Designing an antibody Fv against an archaeal Emp24/gp25L/p24 family protein

The target, an Emp24/gp25L/p24 family protein from Archaea, or possibly one domain of it: MIKIRYDAESVEDFIRFRIYISGRSGPQDAKVSAVLNLRSGKEYVFMPDVTYPDINTAYPEKSINYLTHIGKGEYQFFFCPGDERPVKLRVLASVDDVVTDISFRLNQ

The starting Fv, numbered sequentially along each chain: VH: EVQLVESGGGLVQPGGSLRLSCAASGFKSPALIEHWVRQATGKGLEWVSGIEINGKVGYPDSVKGRFTISRENAKNSLYLQMNSLRAGDTAVYYCARTSYTSKSRNQIRDVWGQGTTVTVSS VL: DIQMTQSPSTLSASVGDRVTITCRASQSISNWLAWYQQKPGKAPKLLIYKASTLQSGVPSRFSGSGSGTEFTLTISSLQPDDFATYYCKQYYGLVTFGQGTKVEIK

The predicted pose of the binder on its target:
Amino acid sequence: MIKIRYDAESVEDFIRFRIYISGRSGPQDAKVSAVLNLRSGKEYVFMPDVTYPDINTAYPEKSINYLTHIGKGEYQFFFCPGDERPVKLRVLASVDDVVTDISFRLNQ
Amino acid sequence: EVQLVESGGGLVQPGGSLRLSCAASGFKSPALIEHWVRQATGKGLEWVSGIEINGKVGYPDSVKGRFTISRENAKNSLYLQMNSLRAGDTAVYYCARTSYTSKSRNQIRDVWGQGTTVTVSS
Amino acid sequence: DIQMTQSPSTLSASVGDRVTITCRASQSISNWLAWYQQKPGKAPKLLIYKASTLQSGVPSRFSGSGSGTEFTLTISSLQPDDFATYYCKQYYGLVTFGQGTKVEIK
């Protein structure tokens, strides 16, 4: 029932990922997490912003591993690829304890 | 050449209000966290507020309920609304920003402004 | 609230000396500790973050160590440019600074 789409855009040295969640009636809020996989097998996990209600001051790793809720059914995170670009995006979206789990192959 | 410039400091009576601004320029990456840090003359550094990349904010008990941090990403600006000011709030107020460098998520850039002075006259 | 206790408050040393400054946290902060240098009339400058990671452009005579509750900043051979006040900062949760250590060159 839930549809998940994504967009990835180069913004300077970062990739901005946007995730769009929709249901029967259009945009739908959900508890969203994402996983990026690199060709090497390295994995980066991006947590829902509601998992950590307090300010996250620990950087660099701790403070960037969250999705930002930017609008109804719209979520965003930034990834700095460095030397290796991601090849797979996995999105998990939970609505009323029902989880939709979908993976996207990323093109370079 | 990245830069932060504070403004809005001045002389105010106890119980008064001020709004500080911090204008950012030259940054090419999102901020991981932005801060206000103050320093009274001859004293140490005191963190007074922060806002992180996901918009969560934090305050120490000394200013909670009186100070409000906010930002306008479209204007590259950070703000501190200070209400119910006290003599103990007299200090130089710095804004500070931590972000990745343009080349690596393992390297950071930590930038501070030159500060703006707030004097609460008793 | 995590309290940071820094020692000593003032330290006098000669050029070439090995200088050690200690910072103690009231509870474990893992390695989320930074060291800053501040010269009079200037904003603080980051030296070390994550307890031991040297910031780009900082001389290698600066080093940091520790984890949990006890941390040290070491200057292996003090230089005239190192005359300054040094602060530790915990950033495990809400940020707190130590009270500072003034390093005076004799």

Every structure and every effect on binding described here comes from computation, not from experiment.

1. The first candidate carries heavy-chain Pro30Leu, in CDR-H1. The starting design has no reliable pose, so we can't say what the proline touches. The way I read the prediction, the swap is a gain for binding. Leucine settles against target Val11, Phe14 and Phe78, and probably anchors the loop on this hydrophobic patch. This becomes the best design so far.

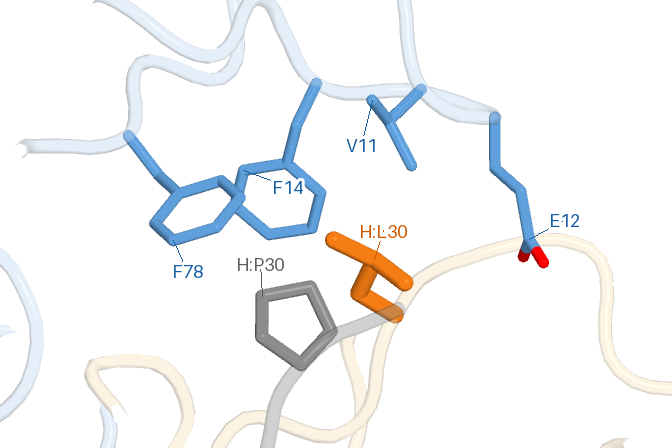
Heavy-chain Pro30Leu by target Val11, Glu12, Phe14 and Phe78, with the old side chain gray, the new one orange and target residues blue. Each close-up shows one of several predicted models, with close polar atoms joined by dashes; some don't hold up in repeat predictions, and the text doesn't count them.

2. Next come heavy-chain Ser102Asp and light-chain Tyr91Leu. The CDR-H3 serine grazes target Asp13; the CDR-L3 tyrosine lies against target Thr57, Ala58 and Tyr59, its backbone hydrogen-bonded to Thr57. Were the binder to take on both, the predicted result would be weaker binding. No convincing pose remains. Charge repulsion or the missing ring could be responsible, and neither swap is kept.

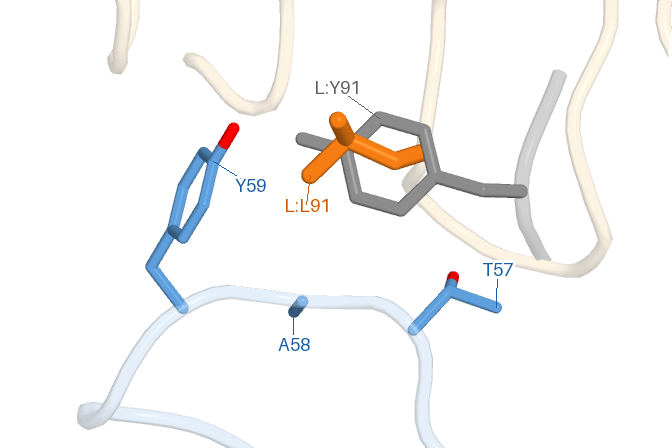
Light-chain Tyr91Leu by target Thr57, Ala58 and Tyr59.

3. Heavy-chain Gly58Ser alters a CDR-H2 residue that just brushes target Ile55. For this variant, we'd expect weaker binding than for the best design so far. The pose becomes uncertain, which so faint a contact hardly explains; perhaps the backbone needs glycine's flexibility. Glycine stays.

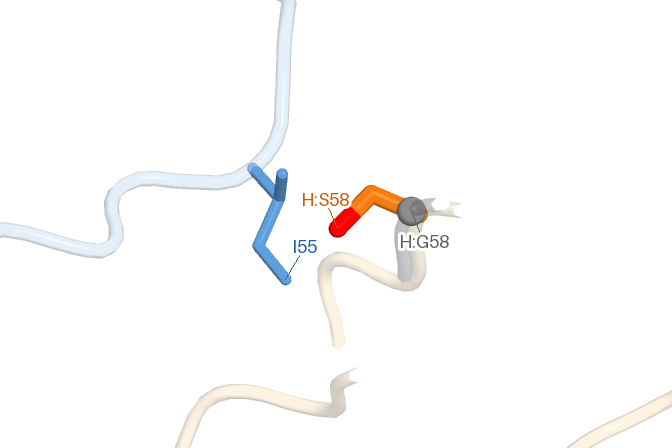
Heavy-chain Gly58Ser, laid onto the earlier pose, by target Ile55.

4. This candidate pairs light-chain Trp32Phe and Tyr92Ser. The CDR-L1 tryptophan rests on target Ala58 and Lys62, while the CDR-L3 tyrosine skims target Thr57 and Lys62. As I see it, the pair is a predicted non-event for binding. Phenylalanine keeps both contacts, so a smaller ring seems adequate, and serine still skims Thr57. Heavy-chain Glu52 gains a hydrogen bond to the target Asn56 backbone, but heavy-chain Asn54 stops packing on target Thr68 and light-chain Lys50 loses its salt bridge to target Glu61. Neither swap is adopted.

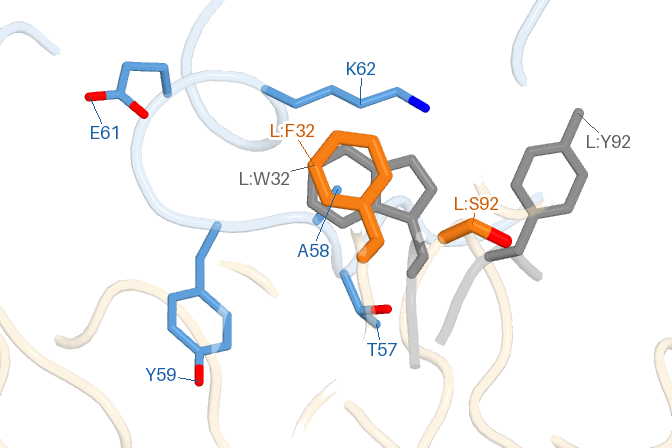
Light-chain Trp32Phe and Tyr92Ser by target Thr57, Ala58, Tyr59, Glu61 and Lys62.

5. Heavy-chain Lys56Arg changes a CDR-H2 lysine that forms a salt bridge with target Asp49, hydrogen-bonds to the Tyr52 backbone and lies along Pro53 and Ile55. Were the binder to take it on, modelled binding would be about unchanged. Arginine keeps the bridge, bonds to the backbones of target Asp49, Tyr52 and Asp54, and packs against Tyr52, Pro53 and Tyr66. Either long cation apparently serves, and lysine stays.

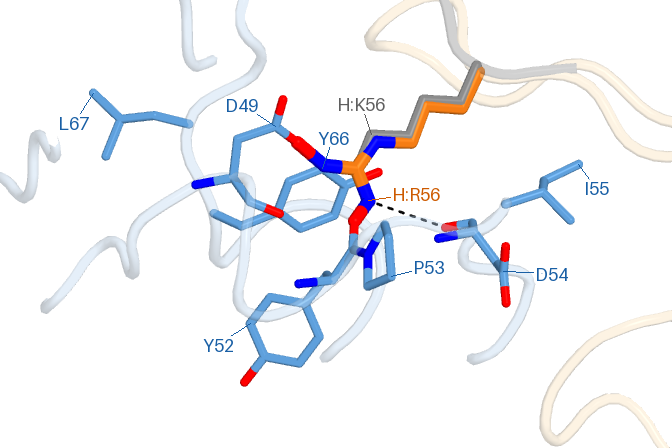
Heavy-chain Lys56Arg by target Asp49, Tyr52, Pro53, Asp54, Ile55 and Tyr66.

6. Heavy-chain Lys56Glu replaces that same lysine, alongside light-chain Gly93Ser in CDR-L3, where the glycine backbone bonds to target Thr57. We'd expect this variant to bind far more weakly than the best design so far. It has no dependable pose and is dropped. A carboxylate facing target Asp49 is a likely culprit, though the serine may contribute.

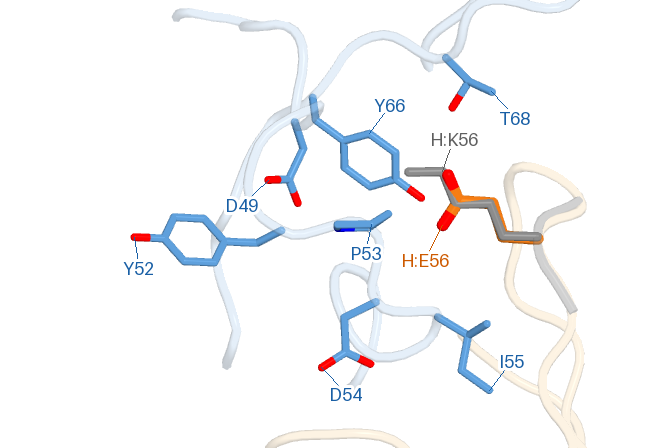
Heavy-chain Lys56Glu by target Asp49, Tyr52, Asp54 and Tyr66.

7. Heavy-chain Asn54Leu replaces a CDR-H2 amide that touches and hydrogen-bonds to target Thr68, on a strand. To my eye, the model makes this a loss for binding. The pose is no longer trustworthy, plausibly because leucine is similar in size but has no polar tip for the threonine. Asparagine stays.

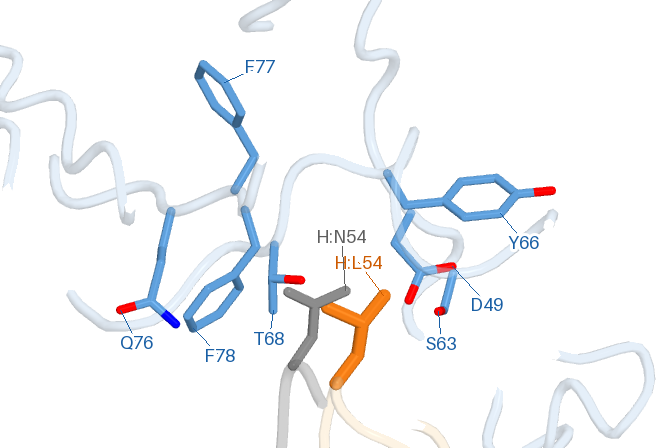
Heavy-chain Asn54Leu by target Tyr66, Thr68, Gln76 and Phe78.

8. Here heavy-chain Gly50Glu, Asn54Asp and Asp110Glu come together. Gly50 in CDR-H2 grazes target Ile55, Asn54 bonds to target Thr68, and Asp110 in CDR-H3 grazes target Tyr59. Were the binder to take on all three, we'd predict a large loss of binding. No clear pose emerges, and the set is discarded. Added negative charge may suit this rather acidic surface poorly, or glutamate may not fit where glycine was.

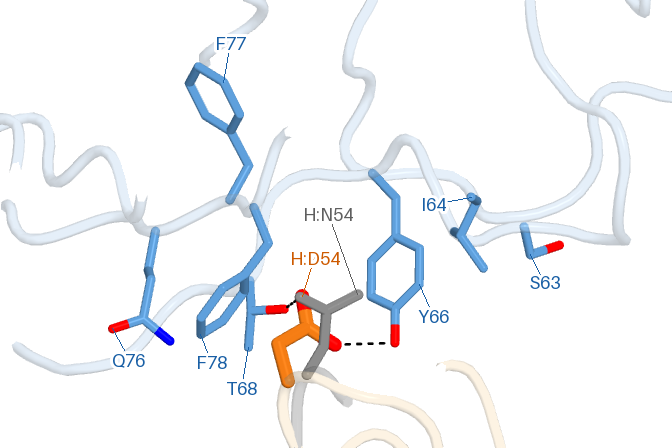
Heavy-chain Asn54Asp by target Tyr66, Thr68, Gln76 and Phe78.

9. This candidate combines heavy-chain Tyr100Pro and light-chain Trp32Tyr. The CDR-H3 tyrosine contacts target Phe14, Pro60, Ile64 and Cys80; the tryptophan, target Ala58 and Lys62. We'd expect stronger binding than for the best design so far. Proline keeps only Phe14 and Cys80, while the new tyrosine adds target Glu61 to the tryptophan's contacts. Heavy-chain Lys28 now lies against target Glu12 and forms a salt bridge with Asp13, and heavy-chain Ser29 bonds to Glu12, although heavy-chain Asn54 loses its side-chain hold on target Thr68. Proline may stiffen its loop and let CDR-H1 seat better, but I can't divide the credit. Both swaps carry forward.

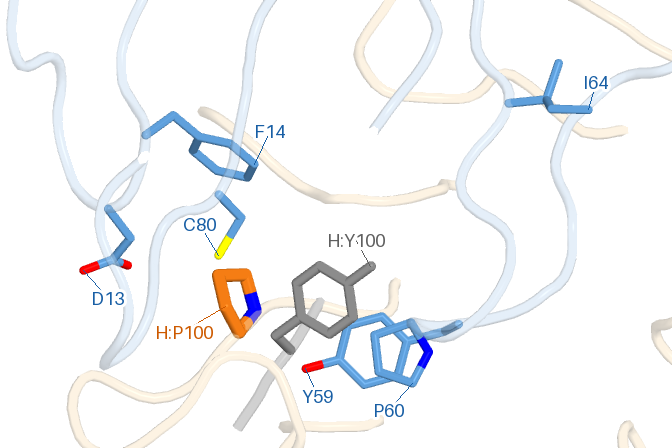
Heavy-chain Tyr100Pro by target Asp13, Phe14, Pro60, Ile64 and Cys80.

10. Next are heavy-chain Leu32Glu and Arg105Gln with light-chain Tyr91Arg. The CDR-H1 leucine sits on target Phe14, and the tyrosine on target Thr57 to Tyr59. The CDR-H3 arginine packs against and bonds to target Tyr44, and also bonds to the Cys80 backbone. The way I see it, this is a large predicted loss for binding. The candidate has no credible pose and is set aside. Charges at two packing positions and a shortened reach at the third are all plausible causes.

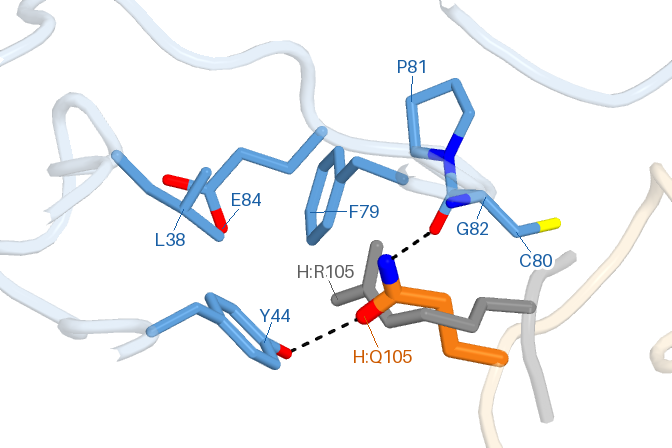
Heavy-chain Arg105Gln by target Tyr44, Phe79 and Cys80.

11. Heavy-chain Lys56Met replaces a lysine that now bonds to the target Tyr52 backbone and lies against Pro53, Asp54, Ile55 and Tyr66. Were the binder to take it on, computed binding would fall sharply. Methionine retains only Pro53 and Tyr66. Heavy-chain Lys28 loses target Glu12 and Asp13, and heavy-chain Ser29 moves its bond from Glu12 to Asp13. Since arginine was tolerated, I infer that this site needs a positive, hydrogen-bonding tip as well as length. Lysine stays.

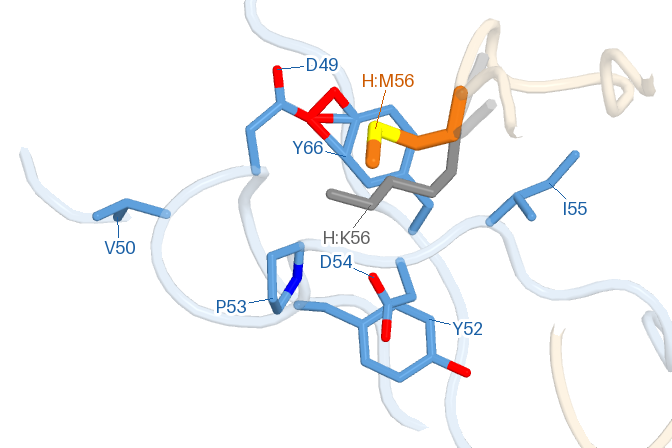
Heavy-chain Lys56Met by target Asp49, Tyr52, Pro53, Asp54, Ile55 and Tyr66.

12. Heavy-chain Arg105Asn changes only the arginine that reaches target Tyr44 and the Cys80 backbone. For this variant, we'd expect binding weaker than that of the best design so far. Asparagine makes no lasting contact, the pose shifts, and heavy-chain Thr98 and light-chain Tyr91 both come off target Tyr59. Arginine's long reach probably helps hold the Fv's orientation, and it stays.

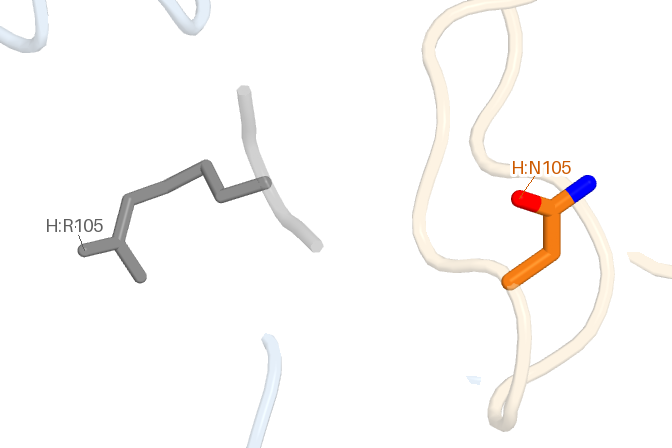
Heavy-chain Arg105Asn, with the old binder laid onto the new pose and no target residue close enough to draw.

13. Heavy-chain Asn54Ser comes with light-chain Tyr32Phe. The asparagine now bonds to target Thr68 through its own backbone, and the tyrosine covers target Ala58, Glu61 and Lys62. On my reading, the pair is a severe predicted loss for binding. There is no reliable pose, and neither swap is kept. Phenylalanine was tolerated in candidate 4, which casts suspicion on the short serine, but the background has changed and the tyrosine hydroxyl may matter now.

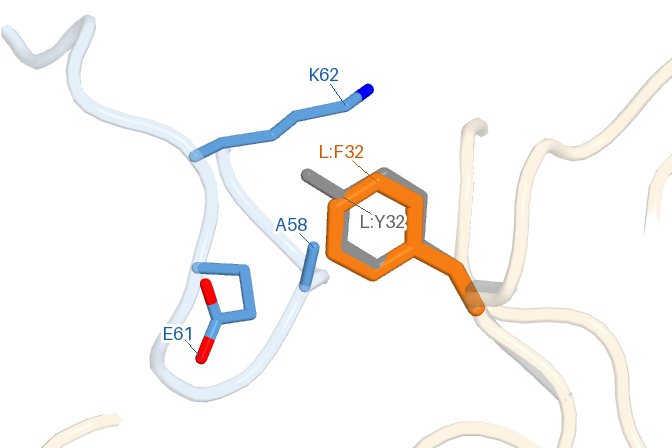
Light-chain Tyr32Phe, laid onto the earlier pose, by target Ala58, Glu61 and Lys62.

14. Heavy-chain Leu30Met and Ala31Gly are neighbors in CDR-H1. Leucine contacts target Val11, Glu12, Phe14 and Phe78, its backbone bonded to Glu12, while alanine grazes Phe14. Were the binder to take on both, predicted binding would weaken. Methionine keeps everything but the packing on Glu12, and glycine makes no steady contact. Light-chain Tyr91 gains packing and a hydrogen bond with target Glu61, but heavy-chain Lys28 and Ser29 lose their side-chain hold on target Glu12 and Asp13. The loop may be too floppy, and the pair is dropped.

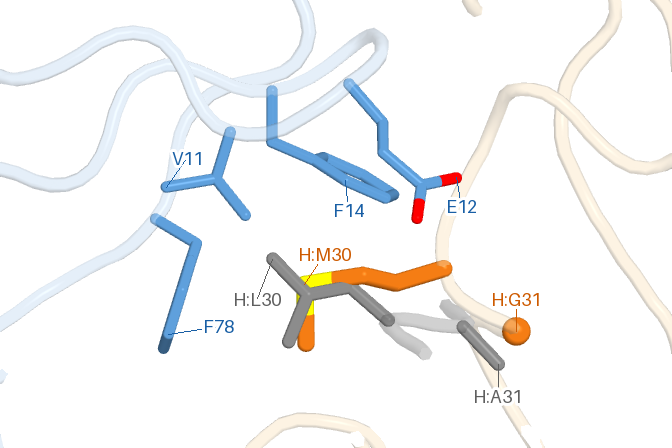
Heavy-chain Leu30Met and Ala31Gly by target Val11, Glu12, Phe14 and Phe78.

15. This candidate has heavy-chain Asn54Ala, Val57Ile and Pro100Arg. The asparagine's backbone bonds to target Thr68, the CDR-H2 valine brushes target Ile55, and the proline rests on target Phe14 and Cys80. We'd expect much weaker binding than for the best design so far. No firm pose is found, and none of the swaps is kept. The missing amide or a large cation on a hydrophobic spot could explain it.

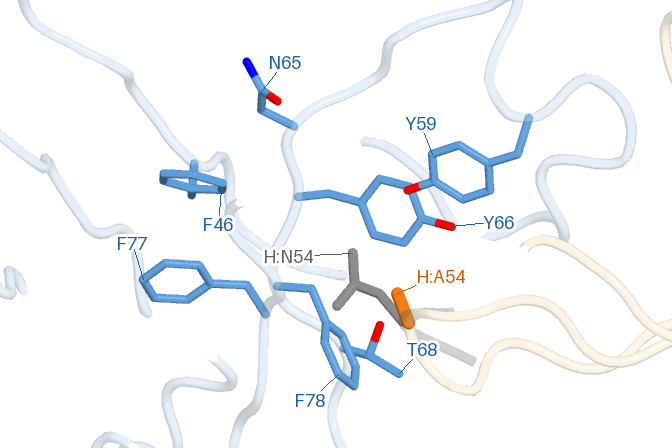
Heavy-chain Asn54Ala by target Tyr66, Thr68, Phe77 and Phe78.

16. Now come heavy-chain Leu30Asp, Gly50Ala and Lys103His. Leucine occupies the patch around target Phe14, glycine grazes target Ile55, and the CDR-H3 lysine grazes target Asp83. The way I see the model, this is a large loss for binding. Histidine gains packing on target Phe79 and Cys80 and bonds to the Cys80 backbone, alanine still only grazes Ile55, and heavy-chain Asn54 regains its side-chain bond to target Thr68. But aspartate keeps only target Phe14 and Phe78, and heavy-chain Lys28 and Ser29 lose their bonds to target Asp13 and Glu12. A carboxylate on a greasy patch beside acidic residues probably outweighs the gains, and the set is discarded.

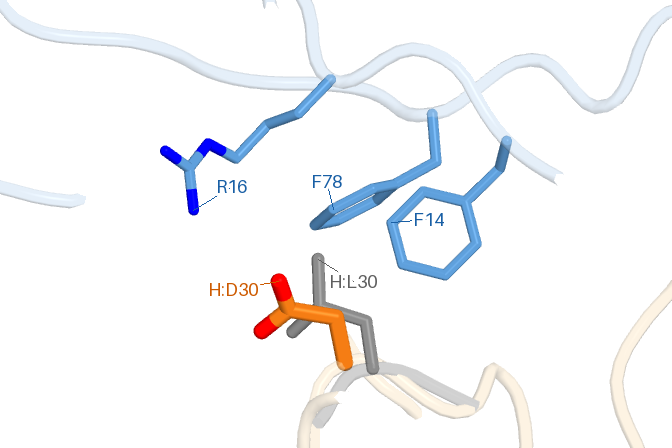
Heavy-chain Leu30Asp, with the old binder laid onto the new pose, by target Phe14, Arg16 and Phe78.

17. Heavy-chain Asn54Gln and Val57Thr join light-chain Tyr92Asp. The asparagine has its backbone bond to target Thr68, valine brushes target Ile55, and tyrosine brushes target Thr57. Were the binder to take on these three, the predicted result would be improved binding. Glutamine bonds to target Thr68 and the Tyr66 backbone and packs against Tyr66 and Phe78, presumably thanks to its extra reach. Threonine forms a backbone-to-backbone bond with target Ile55, and aspartate a salt bridge with target Lys62. Heavy-chain Leu32 also reaches target Ile64, and light-chain Gly93 adds backbone bonds to target Asn56 and Thr57. Any of the swaps may contribute, and all are kept.

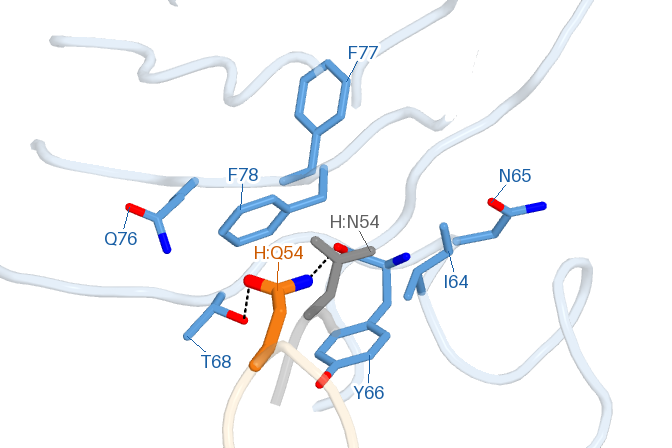
Heavy-chain Asn54Gln by target Tyr66, Thr68, Gln76 and Phe78.

Candidate 17 is the best overall, with a confidently modelled interface and far better predicted binding than the start. It carries heavy-chain Pro30Leu, Asn54Gln, Val57Thr and Tyr100Pro, and light-chain Trp32Tyr and Tyr92Asp.

Its sequence: VH: EVQLVESGGGLVQPGGSLRLSCAASGFKSLALIEHWVRQATGKGLEWVSGIEIQGKTGYPDSVKGRFTISRENAKNSLYLQMNSLRAGDTAVYYCARTSPTSKSRNQIRDVWGQGTTVTVSS VL: DIQMTQSPSTLSASVGDRVTITCRASQSISNYLAWYQQKPGKAPKLLIYKASTLQSGVPSRFSGSGSGTEFTLTISSLQPDDFATYYCKQYDGLVTFGQGTKVEIK

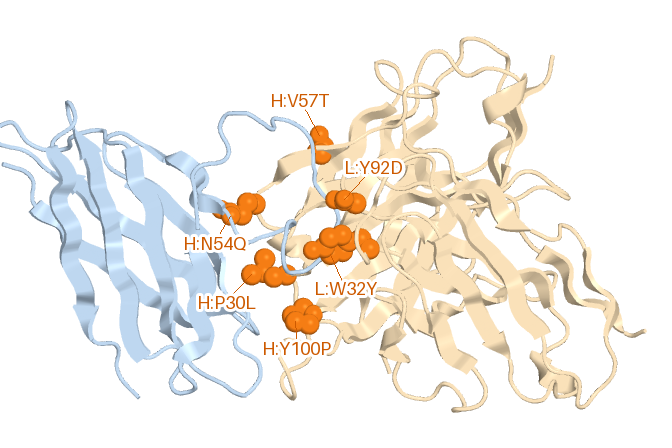
The final complex, target pale blue and binder pale orange, with side chains that differ from the start as orange spheres.

The predictions favor hydrophobic cover around target Val11, Phe14, Ile64 and Phe78, supplied by heavy-chain Leu30, Leu32, Ile53 and Pro100. Around that core they favor long cations: heavy-chain Lys28 at target Asp13, lysine or arginine at heavy-chain 56 near target Asp49, and heavy-chain Arg105 reaching target Tyr44 and Cys80. Heavy-chain 54 does best with an amide, glutamine in the best design, facing target Tyr66 and Thr68. Along the target loop from Thr57 to Lys62, the favored design has aromatic rings at light-chain 32 and 91, backbone bonds from light-chain Gly93, and matched charges, with light-chain Lys50 at target Glu61 and light-chain Asp92 at target Lys62.

They argue against removing the charge at heavy-chain 56, shortening heavy-chain Arg105, putting leucine at heavy-chain 54 or serine at heavy-chain 58. Less certainly, since those swaps came in groups, they discourage acids on the hydrophobic patch or near the target's carboxylates, small residues at heavy-chain 54, and loss of the ring at light-chain 91.